User: The target is a HigA family addiction module antitoxin from Propionibacteriaceae: MTTLGATVAAPIHPGEILMEELLIPLGISQRRLSVATGLSLQEISELVHCKCRITSDLAHRLAAYFGTSDQFWFDLQDSYDLESAEAACLC

The starting minibinder is: LRLRAFFIRELRRLLRRGMSRRRRRRQVRDLLNIAAMHYRAEVARARARGASRSELRAIRRRYRRFLRDVRDHAAREGDPDVVEIFDEALAAQ

Predicted structure:
């Protein structure tokens, strides 16, 4: 197993942040989030499985529900993109 | 505990990005809003299970310690804006 654990942490997708830092610790099911935000369960599932990007619609709806700015979500995506590019450049 | 690692990672990223001071301060406040949400949820769950006053005080002490730890980390990194924002949060708590 090749590990990068002794270096900079692996890139963290916004969906992982949503799942690990918000939904799980706050006890919010994906179904509850879907009802509250109007996002479909499929859209939420794709996000928490890191299968999609933060769009404007996702950012606005998540910001409204969690009480952050929409820029918080855009910045998480930007950080993921930047760190993913940096990781690809490391051999 | 886990929230602390997340906050330190995100604060470090904000310092590295060359973000405007205004945008960086907004992101720091967004992180504080998330921390407050975790604290309120913990208090609500504790009250729902009949937590004693002692248990509720322990939850508050842990939250204040978390805020101080992040603030102290930001101070060591030389970010006076983050220190100011977290000091404000500690004063309000």
């Amino acid at each position: 197993m090749t590990t990068l654990g002794a270096t900079v942490a692996a890139p963290i997708h916004p969906g992982e942040i949503l799942m690990e830092e918000l939904l799980i610790p706050l006890g919010i099911s994906q179904r509850r989030l879907s009802v509250a935000t109007g996002l479909s369960l499929q859209e939420i599932s794709e996000l928490v499985h890191c299968k999609c990007r933060i769009t404007s619609d996702l950012a606005h709806r998540l910001a409204a529900y969690f009480g952050t700015s929409d820029q918080f979500w855009f910045d998480l995506q930007d950080s993921y993109d930047l760190e993913s590019a940096e990781a690809a450049c490391l051999c | 505990l886990r929230l602390r690692a997340f906050f330190i990672r995100e604060l470090r990223r904000l310092l590295r990005r060359g973000m405007s001071r205004r945008r960086r301060r907004r992101q720091v406040r967004d992180l504080l809003n998330i921390a407050a949400m975790h604290y309120r949820a913990e208090v609500a769950r504790a009250r729902a299970r009949g937590a004693s006053r002692s248990e509720l005080r322990a939850i508050r002490r842990r939250y204040r310690r978390f805020l101080r730890d992040v603030r102290d980390h930001a101070a060591r990194e030389g970010d006076p804006d983050v220190v100011e924002i977290f000091d404000e949060a500690l004063a309000a708590q």

Where do they meet?

Model: The binder's second helix lies across the target's hydrophobic Leu22, Leu26, Phe66 and Phe72, flanked by polar Ser69 and Asp75. Its first helix and the following loop reach target Ile12, Ile17 and the acidic Glu21, Asp78 and Glu83. All structures and binding changes here are computed, not measured in the lab.

User: Taking the starting design as the reference, predict the effect of R26H/H38P/R45A on complex formation.

Model: Complex formation is predicted to be disfavoured. Binder His26 still touches target Ser69, but the other substitutions remove hydrogen bonds to the backbone of target Glu21 and Pro25. Proline may also distort the second helix.

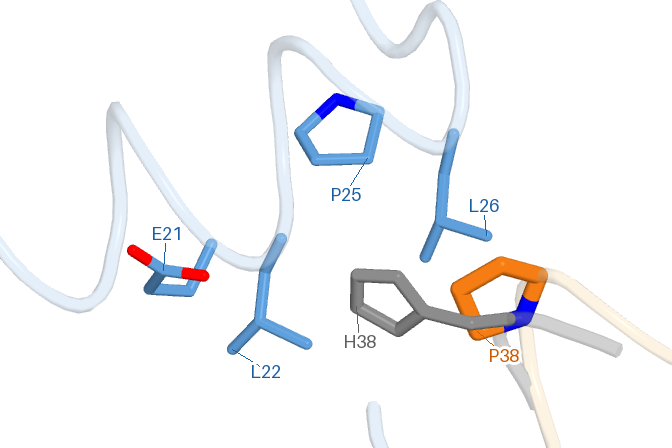
H38P beside target Glu21, Pro25 and Leu26, with the old side chain gray, the new one orange and target residues blue. Dashes in these pictures mark polar contacts in a single prediction; the discussion ignores those that don't recur across predictions.

User: What happens to binding with R2N/F6K/I34L?

Model: Predicted binding decreases. Binder Lys6 forms a salt bridge with target Glu21 but loses the phenylalanine's contact with Ile17, and the binder shifts. Binder Leu34 keeps isoleucine's partners, so lost hydrophobic cover at position 6 is one possible cause.

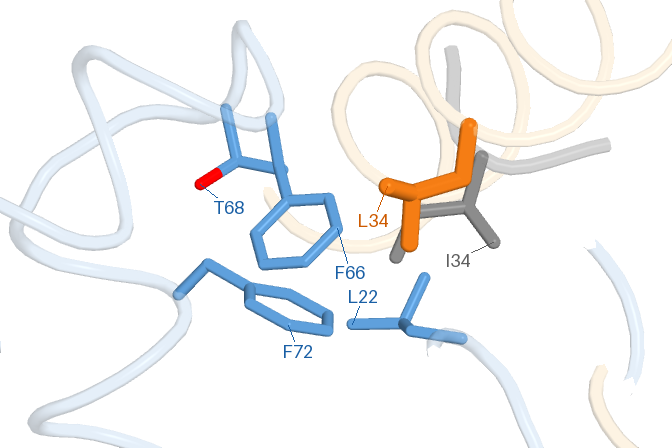
I34L among target Leu22, Thr68 and Phe72.

User: Estimate whether M19R/D30N/I34S improves, impairs or maintains binding.

Model: It is expected to impair binding severely. This candidate cannot be placed reliably, so its contacts are unknown. In the reference, binder Asp30 hydrogen-bonds to target Ser69, and binder Ile34 covers Leu22 and Phe72, a surface that small, polar serine probably suits poorly.

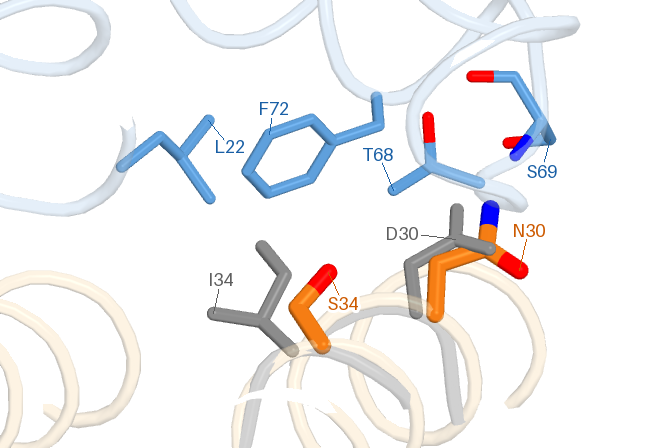
D30N/I34S laid onto the reference pose, near target Leu22, Ser69 and Phe72.

User: Does binding get worse or better with R23H/Q27F/A92R?

Model: Predicted binding is much better, and this candidate becomes the reference. On the binder's second helix, Phe27 trades glutamine's hydrogen bonds for packing against target Phe72, Asp75 and Leu76, plausibly burying hydrophobic surface. Binder His23 replaces a salt bridge to target Asp75 with a hydrogen bond, so that acid still has a polar partner. Binder Arg92 makes no lasting contact, though no substitution is tested alone.

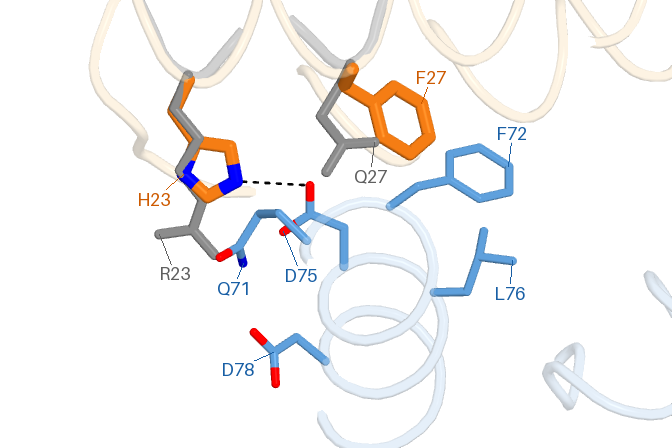
Q27F and R23H beside target Gln71, Phe72, Asp75 and Leu76.

User: Predict how H23Y/R26E/F27Y/M37G affects complex formation.

Model: It is predicted to be strongly disfavoured. Binder Tyr23 keeps histidine's contacts, but Glu26 leaves target Ser69 and Tyr27 leaves target Leu76. Glycine at binder position 37 gives up nearly all packing on target Leu26 and Phe66, and may loosen the helix.

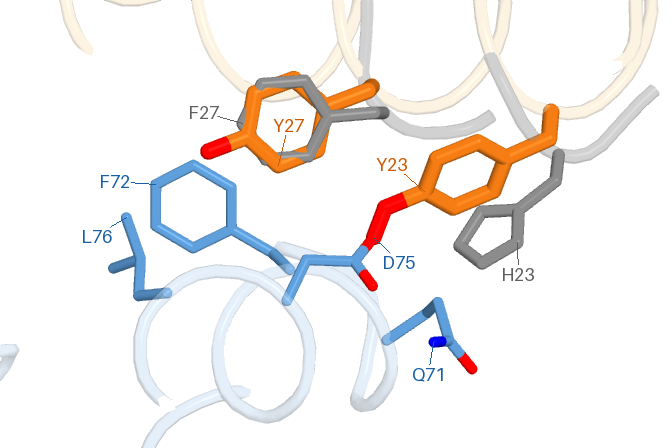
F27Y and H23Y near target Gln71, Phe72, Asp75 and Leu76.

User: If R9H/R17M/I34L is introduced, what happens to binding?

Model: Modelled binding drops sharply. Arg17 in the binder's loop forms salt bridges with target Asp75 and Asp78, which neutral methionine cannot replace. Binder His9 exchanges target Ile12 and Glu21 for a hydrogen bond to Glu83, and binder Leu34 slips off Phe72.

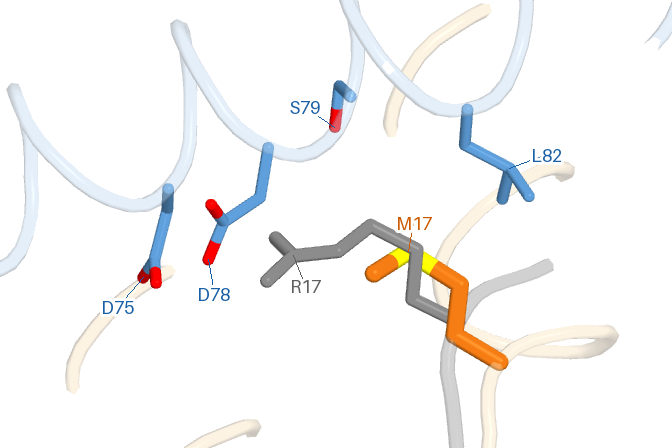
R17M near target Asp75, Asp78 and Leu82.

User: Is L1M/R26Q/N33Q/M37L expected to improve, impair or maintain binding?

Model: It is predicted to improve binding, and all the substitutions carry forward into the new reference. Binder Gln33 hydrogen-bonds to the target backbone at Phe66 instead of Gly67. Binder Leu37 and Gln26 keep their predecessors' partners, while Met1 has no stable contact. Glutamine's longer reach or leucine's lower flexibility may help, but the contacts do not settle it.

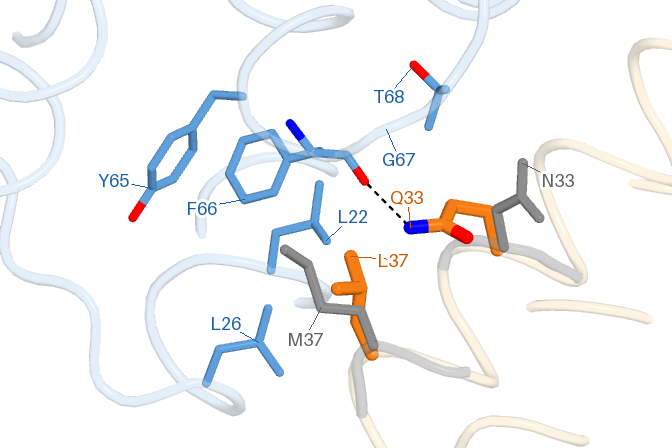
M37L and N33Q beside target Leu26, Phe66 and Gly67.

User: Is binding worse or better with L11I/R13A/M19V?

Model: Neither, according to the prediction, so the reference stays. Binder Ala13 loses arginine's hold on target Ile12 and Glu83, binder Val19 loses Asp75, and position 11 remains out of contact. Binder Arg9 now pairs with target Glu83, which may compensate.

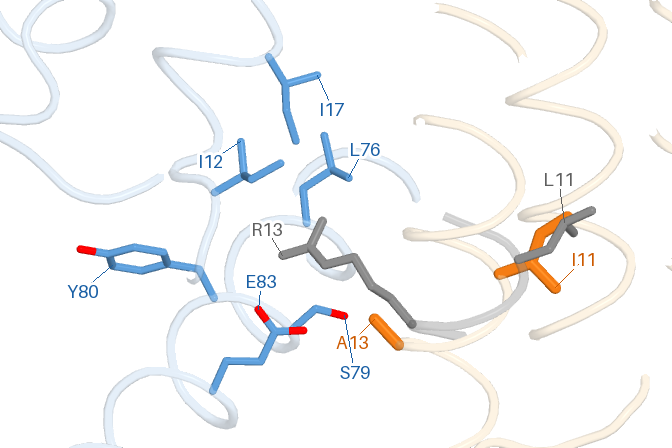
R13A and L11I, with target Ile12, Ser79 and Glu83.

User: Predict the outcome of E10Y/I34V/E77D for complex formation.

Model: Complex formation is predicted to be disfavoured. Binder Tyr10 gains packing on target Leu76 and Ser79, and binder Asp77 stays off the interface. Binder Val34 still meets target Leu22 and Phe72 but may fill the space less well. The salt bridge from binder Arg16 to target Glu86 also disappears, leaving the cause uncertain.

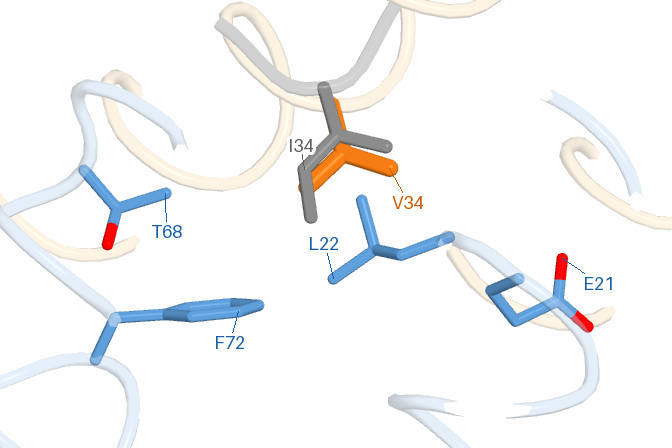
I34V beside target Leu22 and Phe72.

User: What does H23N/F27K/D30E/L37M do to binding?

Model: Predicted binding falls steeply. Binder Lys27 pairs with target Asp75 but abandons Phe72 and Leu76. Binder Glu30 keeps the hydrogen bonds to target Ser69 without aspartate's packing, binder Asn23 disengages, and Met37 loses target Phe66. The new charge pair apparently cannot offset so much lost packing.

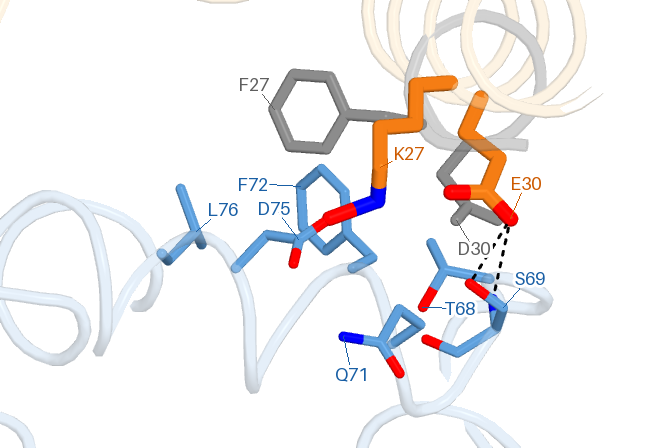
D30E and F27K near target Ser69, Phe72, Asp75 and Leu76.

User: Estimate the effect of F6N/F27R/Q33N/L37V on binding.

Model: It is expected to impair binding. The binder docks differently, with Arg27 leaving the target's Phe72 patch for a salt bridge to Glu83, perhaps because a charge suits that patch poorly. Binder Asn6 loses contact, while Asn33 and Val37 reach target Phe72 and Leu22, respectively.

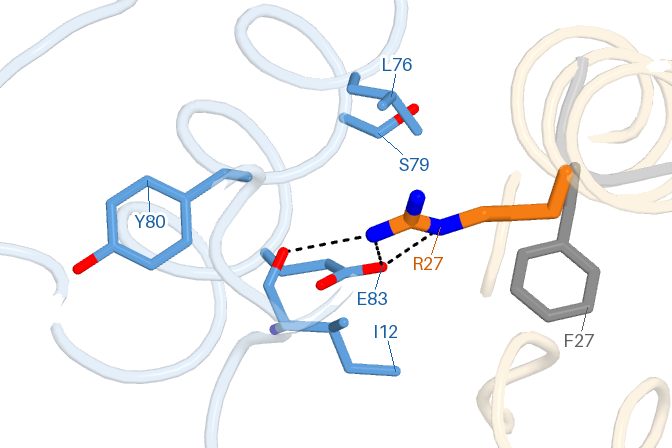
F27R with the old binder laid onto the new pose, near target Ile12, Ser79 and Glu83.

User: Can you tell whether R9K/Q26M/D30V/H38Q makes binding worse or better?

Model: It is predicted to be far worse. No dependable arrangement of the complex emerges. Valine cannot make binder Asp30's side-chain hydrogen bonds to target Ser69, a plausible cause, although binder His38's contacts with target Glu21, Pro25 and Leu26 are also at stake.

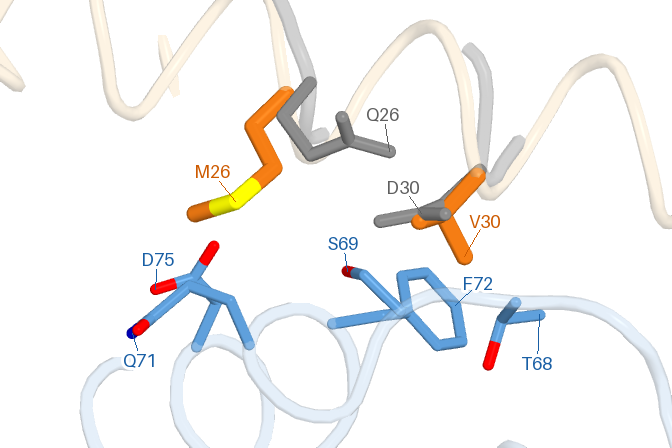
D30V and Q26M laid onto the reference pose, near target Thr68, Ser69 and Phe72.

User: Predict how complex formation responds to F6Y/E10Q/F27Y/R45K.

Model: It is predicted to be disfavoured. Binder Tyr6 keeps its partners and Gln10 only grazes the target, but Lys45 loses the hydrogen bond to target Pro25. Binder Tyr27 again misses target Leu76, suggesting that the added hydroxyl fits poorly.

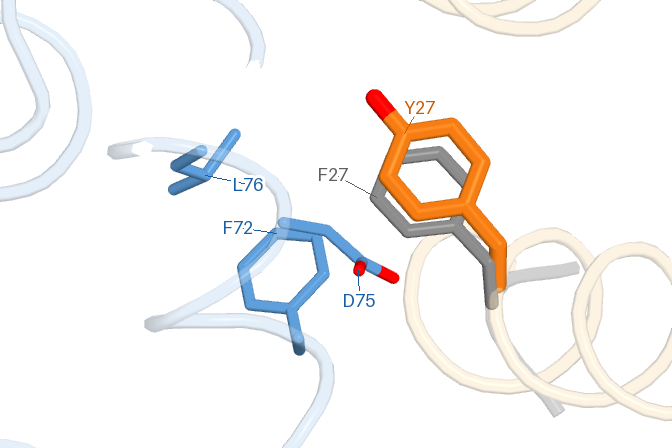
F27Y beside target Phe72, Asp75 and Leu76.

User: Suppose R13Y/R16E/F27L/D30Y goes in. What happens to binding?

Model: Binding is expected to decrease greatly. The candidate has no trustworthy placement, so reasons are inferred from the reference. Binder Glu16 would put a negative charge where arginine pairs with target Glu83 and Glu86, and bulky Tyr30 may not fit against target Ser69.

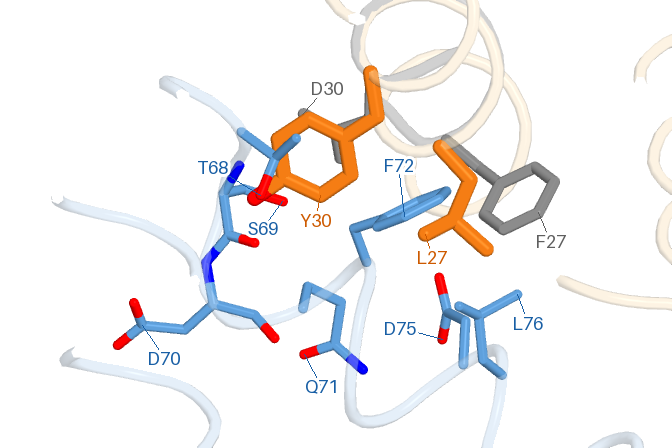
D30Y and F27L laid onto the reference pose, near target Ser69, Phe72 and Leu76.

User: Estimate whether R9Q/R13L/L37F improves, impairs or maintains binding.

Model: It is predicted to impair binding badly. Replacing both binder arginines removes most contact with target Ile12 and the salt bridge to Glu83. Binder Phe37 adds target Tyr65 as a partner, yet binder Gln33 loses its hydrogen bond, possibly because the larger ring crowds that area.

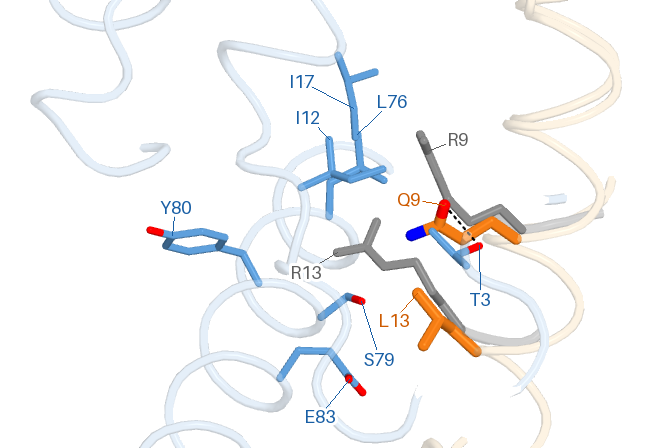
R13L and R9Q near target Ile12 and Glu83.

User: Does R9G/R13I/M19E/F27Y make binding worse or better?

Model: Modelled binding is worse. Binder positions 9, 13 and 19 all disengage, and Tyr27 once more lacks contact with target Leu76. Unlike in the R13A candidate, no binder Arg9 remains to take over target Glu83, which may matter.

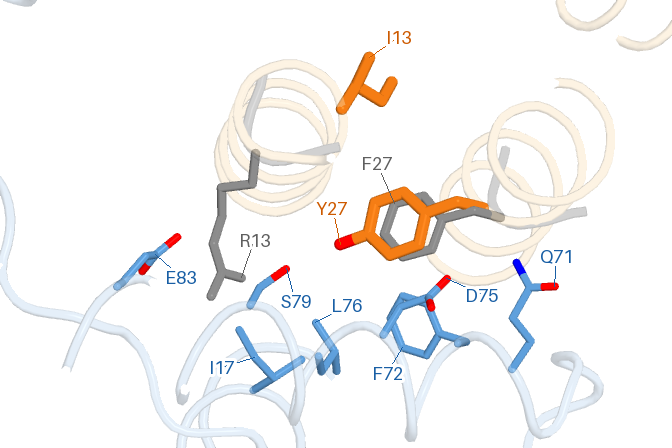
F27Y and R13I near target Phe72, Leu76 and Glu83.

User: Predict the effect of F6L/R17K/M19L on complex formation.

Model: Complex formation is predicted to be disfavoured. Binder Lys17 keeps the salt bridge to target Asp78 but loses arginine's packing and its hydrogen bonds to Asp75 and Ser79, suggesting that charge alone is insufficient. Binder Leu6 retains its partners, while Leu19 loses target Asp75.

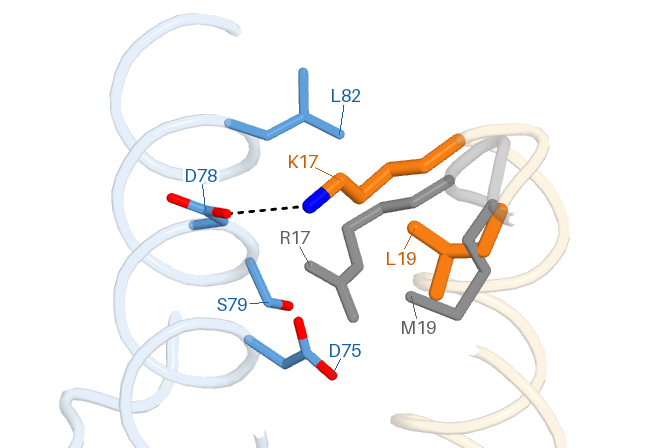
R17K and M19L near target Asp75, Asp78 and Ser79.

User: Which design is best overall, and what does this target want?

Model: The best combines R23H/Q27F/A92R with L1M/R26Q/N33Q/M37L and is predicted to bind far better than the start: MRLRAFFIRELRRLLRRGMSRRHRRQFVRDLLQIAALHYRAEVARARARGASRSELRAIRRRYRRFLRDVRDHAAREGDPDVVEIFDEALARQ

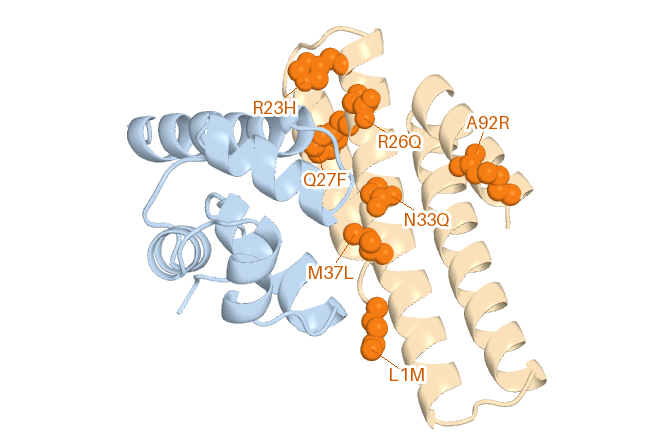
The final complex, with the target pale blue, the binder pale orange and side chains that differ from the start as orange spheres.

Because the substitutions come in groups, preferences at single positions are inferences. The predictions favour a hydrophobic face on the binder's second helix: Phe27 against target Phe72 and Leu76, Ile34 against target Leu22 and Phe72, and Leu37 against target Leu26 and Phe66. Around it they favour hydrogen-bonding side chains, namely binder Asp30 at target Ser69, along with binder His23, Gln33, His38 and Arg45.

On the binder's first helix and loop, they favour aromatic Phe6 and arginines facing the target's acids: Arg16, Arg17 and at least one of Arg9 and Arg13. They disfavour candidates that replace binder Asp30 or Ile34, put a charge or hydroxyl at position 27, or bring proline or glycine into the contact face of the second helix.